Shaping a minibinder against a cupin barrel

The target is a Cupin 2 conserved barrel domain-containing protein from Gammaproteobacteria, and the starting design is an 83-residue helical minibinder. Every structure and every change in binding described here comes from a computational model that scores predicted interfaces, with nothing measured.

Starting design: NNYTPAQIRRRGAEGVDELAREVTEELVPGFSEEQKRAVRRMLRALIAFLLPGVPEMDPDDPERREAIKDLMRQLVRQVYLDR

Target sequence: MNNVESFTDEAEAFAQIEGKNWHAVTLDIPAESNDFHWHDFDAVVYVTKGELMLTVEGMDGPVTCGRGTKINAAAGVVHREESTGYSAIIGFEQRPDTLTQPINKTPPAAMGK

Co-folded model of the target and the binder:
Amino acid sequence: MNNVESFTDEAEAFAQIEGKNWHAVTLDIPAESNDFHWHDFDAVVYVTKGELMLTVEGMDGPVTCGRGTKINAAAGVVHREESTGYSAIIGFEQRPDTLTQPINKTPPAAMGK
Amino acid sequence: NNYTPAQIRRRGAEGVDELAREVTEELVPGFSEEQKRAVRRMLRALIAFLLPGVPEMDPDDPERREAIKDLMRQLVRQVYLDR
């Protein structure tokens, strides 16, 4: 479920993250152009400033994700981002300091449908 | 370009480890060695999540290095210092 939705403001973003008992950080993220990757934890990204171009493997895209865009960054979903810099509130399903799995893996050679 | 993609990725990964150590010592020098390892582990994981292209870049570019450190500082402050 690596879907793109809408959200109204920062208060809604924090309330949704708190409601899931997830952990929030607010970040200014520098420009980047990413290859396809995936991660083994769930996260959510609420874009508050700037924009990014999101491509999810197996879905039509890319999608421009500007201020007010909520991205469900589900575990195991292969995707990539391009941006000239953006700000976001990011929620993690677990405390960030407990992440121990490699992130940023190449797409699996054998993909289940 | 005298490096393979794998060699460039290794050099970039080593650079991220160095920056994580620098930021850890800058912001949480009083943490135990176990705690500092956890901070560096978090920084590596989250930089790979937020900036997965970093291993493909010149680790010695001072402007890029500072941008990565600034992101690392944001993470350390919010996770460990601002609560």
């Amino acid at each position: 479920m690596n879907n793109v939705e809408s959200f109204t403001d920062e208060a809604e973003a924090f309330a949704q993250i708190e409601g899931k008992n997830w952990h929030a950080v607010t970040l200014d993220i520098p420009a980047e152009s990413n290859d396809f990757h995936w991660h083994d934890f769930d996260a959510v990204v609420y874009v508050t400033k700037g924009e990014l171009m999101l491509t999810v493997e197996g879905m039509d895209g890319p999608v421009t994700c500007g201020r007010g865009t909520k991205i469900n960054a589900a575990a195991g979903v292969v995707h990539r981002e391009e941006s000239t810099g953006y700000s976001a509130i990011i929620g993690f399903e677990q405390r960030p300091d407990t992440l121990t799995q490699p992130i940023n893996k190449t797409p699996p050679a054998a993909m289940g449908k | 370009n005298n490096y393979t993609p794998a060699q460039i990725r290794r050099r970039g990964a080593e650079g991220v480890d160095e920056l994580a150590r620098e930021v850890t010592e800058e912001l949480v020098p009083g943490f135990s060695e176990e705690q500092k390892r956890a901070v560096r582990r978090m920084l590596r994981a989250l930089i790979a999540f937020l900036l997965p292209g970093v291993p493909e870049m010149d680790p010695d570019d001072p402007e890029r290095r500072e941008a990565i450190k600034d992101l690392m500082r944001q993470l350390v402050r919010q996770v460990y210092l601002d609560r």

The binder sits on the target through its second and third helices and the loop between them. On helix 2, L46 touches target F92 and L99, while F49 lies among target H39, F41, F92 and I103. Loop residue P52 rests against target N34, H37 and N104. Helix 3 covers a target strand, with L71 and L75 on target L27, and Q74 and Q78 hydrogen-bonding to the strand's backbone. Each variant is made from, and compared with, the best design so far, called the parent.

1. A45Y/F49W scores about level with the starting design, which stays the parent. Binder Y45 extends to target T100 and P102 and hydrogen-bonds to the T100 backbone. Binder W49 keeps the phenylalanine's neighbors and adds target A43 and I90. These extra contacts bring no net predicted gain.

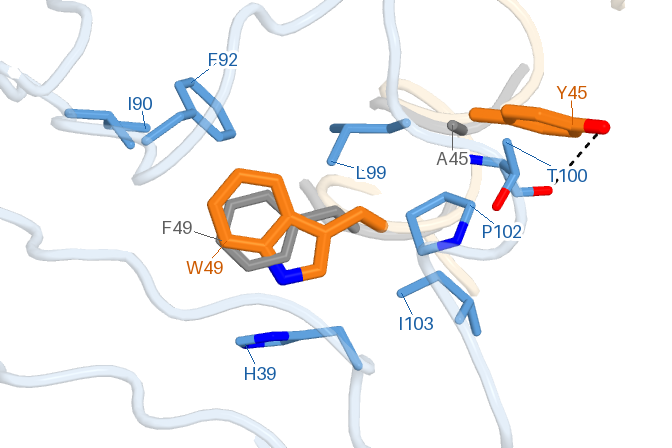
F49W and A45Y near target H39, I90, F92 and T100, with old side chains in gray, new ones in orange and target residues in blue. Throughout, dashed lines are the polar contacts of just the one model drawn; a bond that most other predictions lack is treated as absent in the text.

2. R41D/L51I is superior by the score and becomes the parent. Binder position 41 gives up its contact with target T100, while I51 touches target P30 and E32 just as leucine did. Elsewhere, binder A45 reaches target I103, and binder A48 gains a backbone hydrogen bond to target N104. Helix 2 may be seated better, though neither mutation can be credited alone.

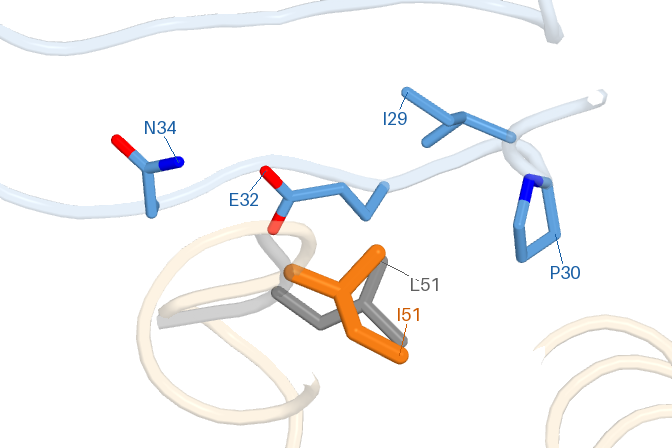
L51I beside target I29, P30, E32 and N34.

3. L46Y/I51L/M57F is expected to be a stronger binder and is carried forward. Binder Y46 keeps leucine's contacts with target F92 and P96 and adds a hydrogen bond to target R95. Tyrosine plausibly suits this spot by offering a ring to the nonpolar neighbors and a hydroxyl to the polar one. The restored L51 still touches target P30 and E32, and F57 has no lasting contact. Binder A45 trades target I103 for P96 and D97.

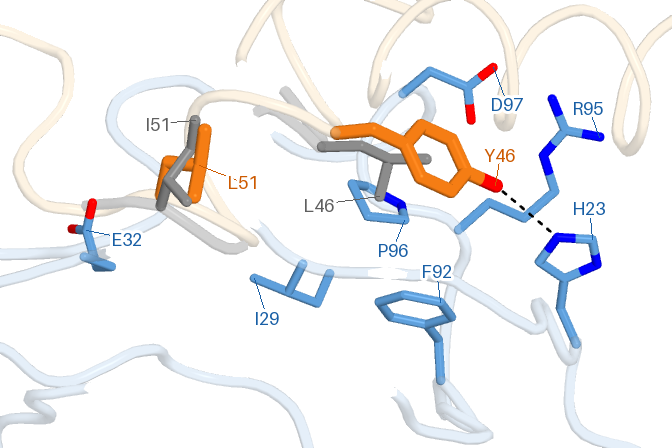
L46Y and I51L with target E32, F92, R95 and P96.

4. A45Y/F49W/F57M scores far below the parent. Binder Y45 adds target Q101 and I103, W49 exchanges target P96 for A43, I90 and F92, and position 57 stays off the interface. Binder Y46 loses its hydrogen bond to target R95. The same aromatic pair was harmless by the score in variant 1, so its bulk may conflict with the way the Y46 parent sits.

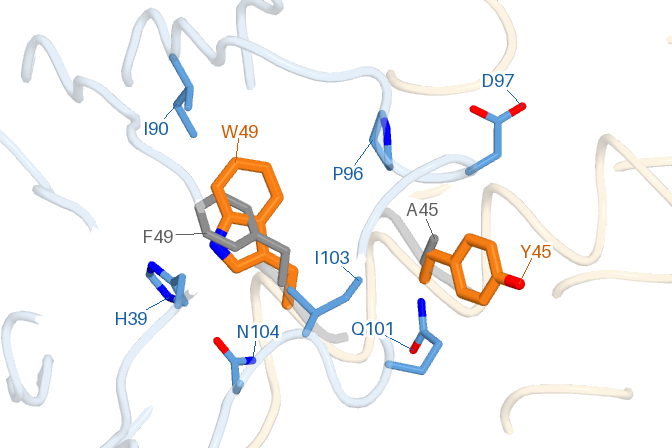
F49W and A45Y among target I90, P96, D97, Q101 and I103.

5. For R10E/M42F/P52F/G53S, the predicted effect is negative. Binder E10 is away from the interface, and F42 touches target D97 as methionine did. In the loop, F52 and S53 form hydrogen bonds with target N34, and S53 also with target S33, but the bond to target E32 is lost. Proline and glycine have unusual backbone preferences, so replacing them may cost more than the new bonds return.

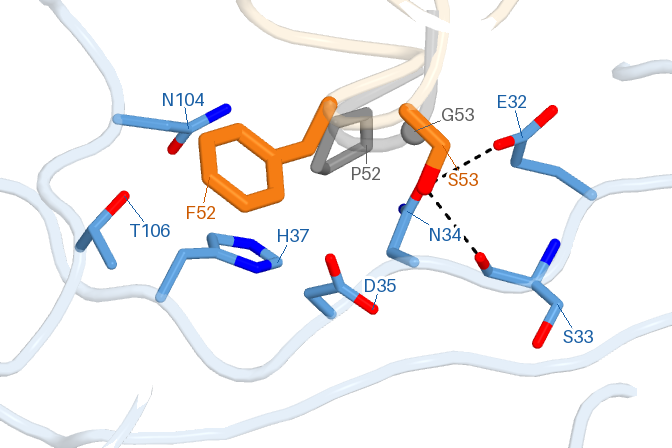
P52F and G53S alongside target E32, S33, N34 and H37.

6. G12A/Q35E/F49W/L51I is predicted to be helpful, giving a new parent. Binder W49 leaves target H39 and gains I90 and F92 while keeping F41, P96 and I103. Its larger ring probably fills this hydrophobic pocket better, here with a small alanine at binder position 45. Binder I51 only grazes target P30, and A12 and E35 make no regular contact, though any of them could contribute.

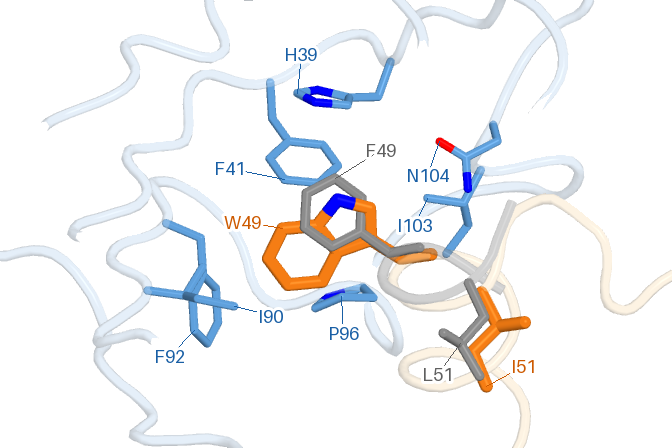
F49W and L51I with target F41, I90, F92, P96 and I103.

7. A48I/I51V/A67G/L75E is far inferior by the score. The model cannot place this variant reliably, so its contacts are unknown. In the parent, A67 rests on target P30 and L75 on target L27. Putting a charge against that leucine and a flexible glycine in a helix are both plausible costs.

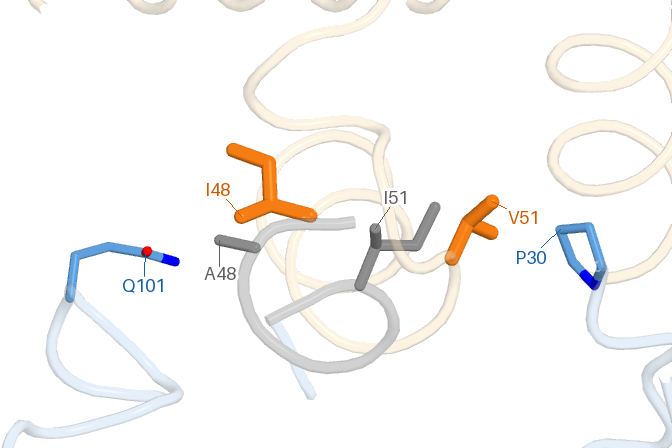
A48I and I51V with target P30 and Q101.

8. Y46V/G53S/F57M/V79L is expected to be a much weaker binder. The short V46 loses target F92 and the hydrogen bond to R95, and binder A45 and W49 both leave target P96. New backbone hydrogen bonds, from S53 to target N34 and from L79 to target R95, apparently cannot make up for the loosened packing.

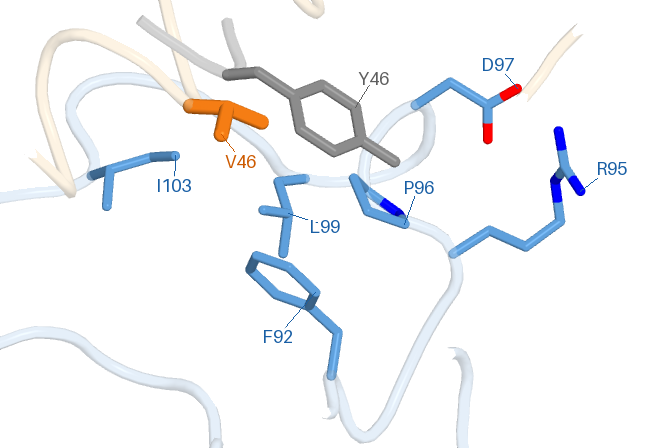
Y46V near target F92, R95, P96 and L99.

9. The predicted effect of Q7E/Y46L/W49F/L50N is strongly negative. The binder shifts, leaving F49 without a stable contact and L46 without tyrosine's bond to target R95. Polar N50 lies by target N34 and D35, whereas leucine covered target L27, and binder E7 remains off the interface. Weakening several neighboring anchors together probably unseats helix 2.

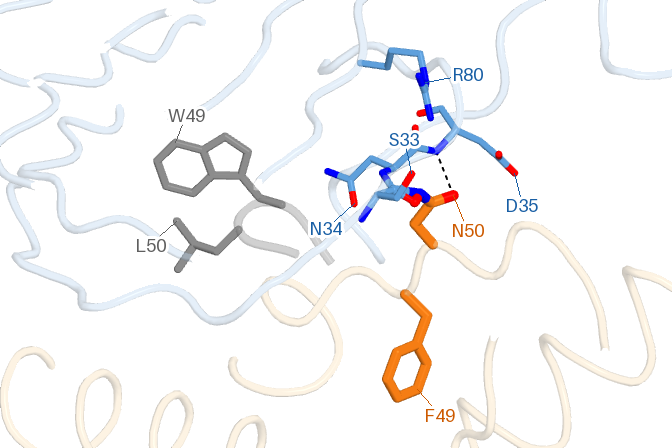
W49F and L50N near target S33, N34 and D35, with the old binder laid onto the new pose.

10. D41T/Y46F/W49Y scores far below the parent. Binder F46 still meets target F92 and P96 but has no hydroxyl to offer R95. Binder Y49 touches only target H39 and F41, giving up much of tryptophan's pocket and the backbone bond to target N104. Binder T41 loses a marginal contact with target D97. Even swaps among aromatic residues seem able to disturb this fit.

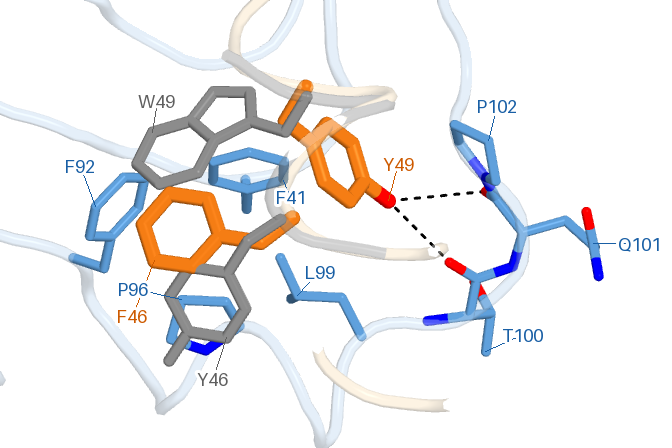
W49Y and Y46F with target F41, F92 and P96.

11. A45L/Y46W is predicted to be very harmful. Binder L45 touches target I103 in place of P96 and D97. Binder W46 adds target V25 and hydrogen-bonds to the P96 backbone instead of R95, while binder W49 loses target P96. The added bulk may push helix 2 out of its fit against this part of the target.

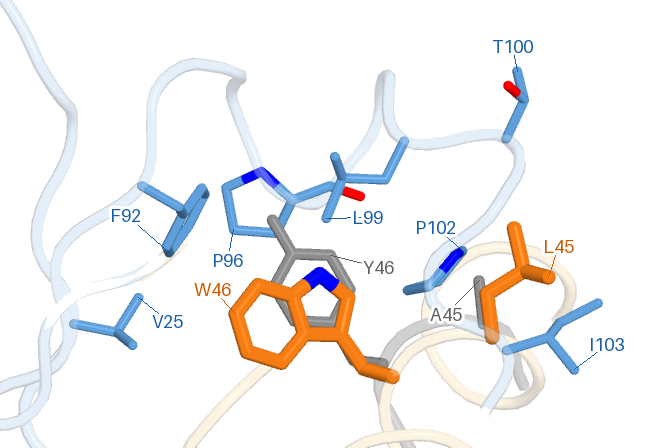
Y46W and A45L beside target V25, F92, P96 and I103.

12. With Y46F/L71E, the design is expected to be a far weaker binder. No trustworthy arrangement of the complex emerges. Judging from the parent, the mutations remove the hydroxyl near target R95 and put a carboxylate against nonpolar target L27, and either could be costly.

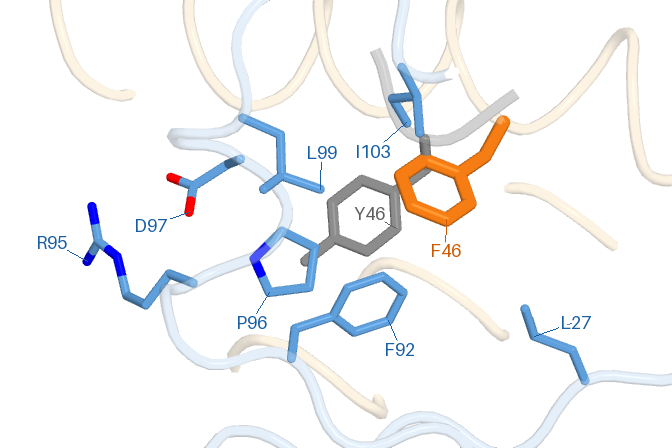
Y46F with target L27, F92, R95 and P96.

13. Y46L/P52N/V79Q is greatly inferior by the score. Binder L46 keeps target F92 and P96 but lacks the bond to R95. Binder N52 leaves target N104 and bonds to the D35 backbone, while Q79 bonds to target H23. Binder W49 also loses target P96, suggesting that new polar contacts at the edges are a poor exchange for the central fit.

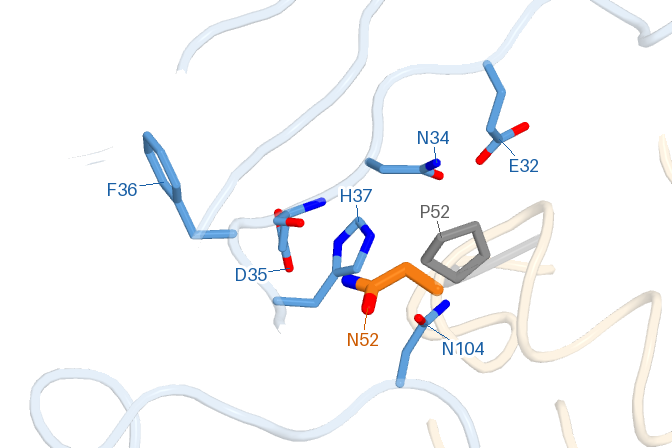
P52N near target N34, D35, H37 and N104.

14. W49F/R64E scores below the parent. The smaller F49 keeps most of the pocket but no longer reaches target I90. Binder E64 loses arginine's hydrogen bond to the backbone of target A31, and binder M42 comes away from target D97. Either mutation could account for the decline.

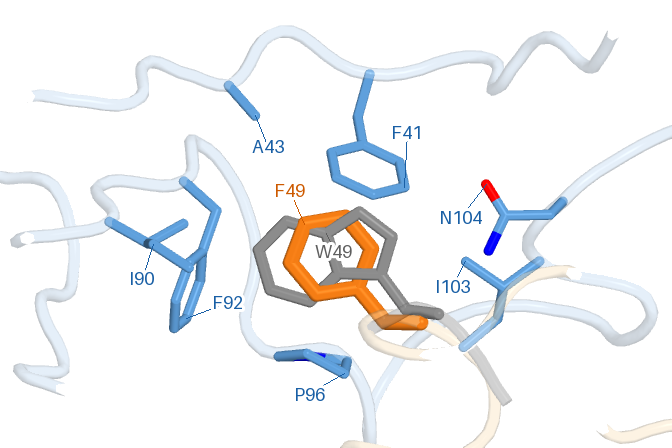
W49F among target F41, I90, F92, P96 and I103.

15. I51W/L71Y/Q74R has a large negative predicted effect. Its placement is too uncertain to read new contacts. In the parent, L71 and Q74 both lie against target L27, and Q74 bonds to the backbone of target D28, so larger side chains may fit poorly along this strand.

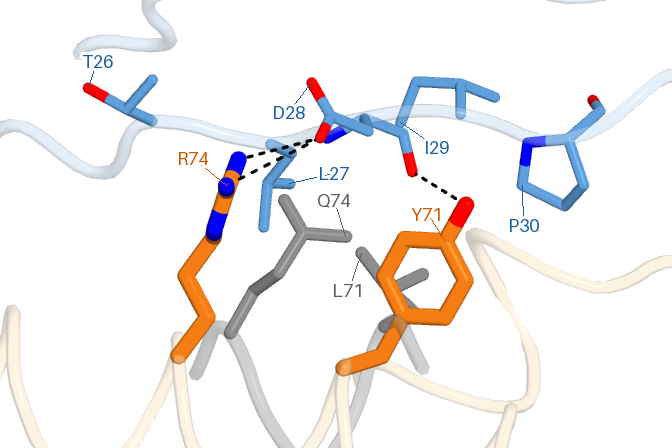
L71Y and Q74R alongside target T26, L27, D28 and I29.

16. A48L/L71F is predicted to be very harmful. Again the model finds no dependable binding geometry. Both mutations enlarge side chains where the parent lies close to the target, with A48 bonding through its backbone to target N104 and L71 resting on target L27. Crowding is a possible cause, but there are no contacts to confirm it.

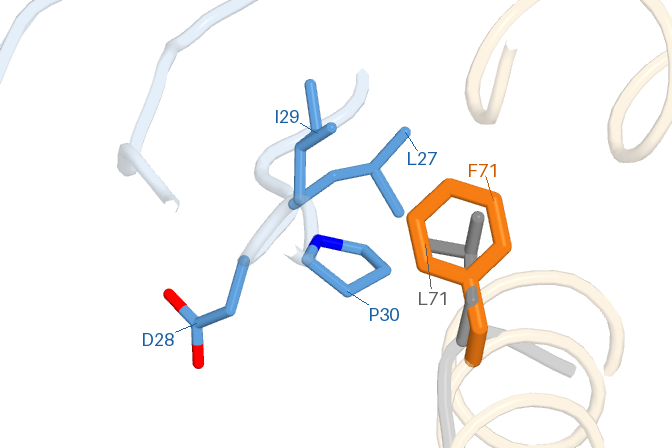
L71F beside target L27, D28, I29 and P30.

17. A45M/Y46W/A48T/L71F scores far below the parent. All the new side chains find partners: M45 and T48 hydrogen-bond to the backbone of target I103, W46 bonds to that of target P96, and F71 adds target I29. However, the binder shifts, with W49 losing target F41 and P96, and L50 losing target L27. The bond to target R95 is gone too, so the new contacts seem to displace more valuable ones.

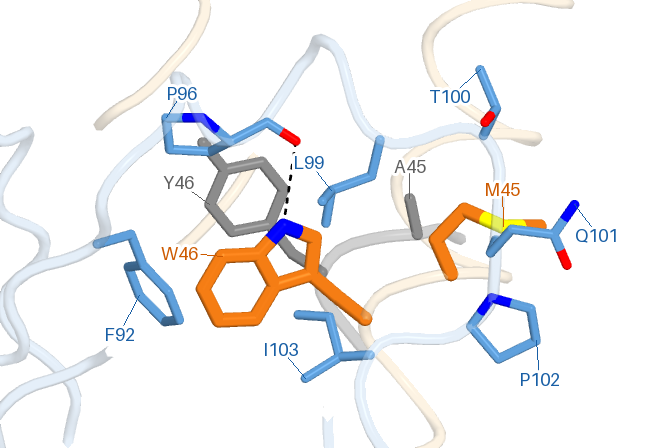
Y46W and A45M with target F92, P96, L99 and I103.

The best design is variant 6, which scores far above the start and carries G12A/Q35E/R41D/L46Y/F49W/L51I/M57F. Its interface is predicted with confidence.

Final design: NNYTPAQIRRRAAEGVDELAREVTEELVPGFSEEEKRAVRDMLRAYIAWLIPGVPEFDPDDPERREAIKDLMRQLVRQVYLDR

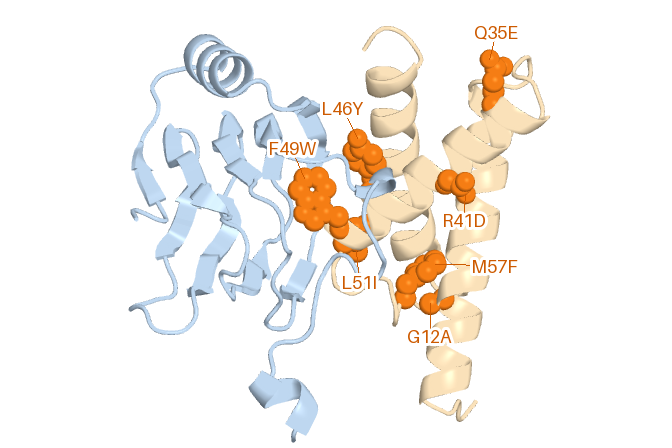
The whole final complex, with the target in pale blue, the binder in pale orange and side chains that differ from the start as orange spheres.

The predictions favor a binder with two aromatic anchors on helix 2. Tyrosine at 46 lies against target F92 and P96 and hydrogen-bonds to R95, and every variant replacing it scores far lower. Alongside it, tryptophan at 49 spans target F41, I90, F92, P96 and I103. Alanines at binder positions 45 and 48 appear to let the helix sit close, and proline at 52 suits the loop against target N34, H37 and N104. Binder leucines 50, 71 and 75 cover target L27, while R64, Q74 and Q78 supply hydrogen bonds to the target's backbone.

Because every variant combines mutations, these single-position preferences are inferences. With the anchors in place, the predictions argue against enlarging binder positions 45, 48 or 71, replacing the loop proline, or putting polar or charged side chains over target L27. They favor preserving the fit around target R95 and P96 over collecting extra contacts elsewhere.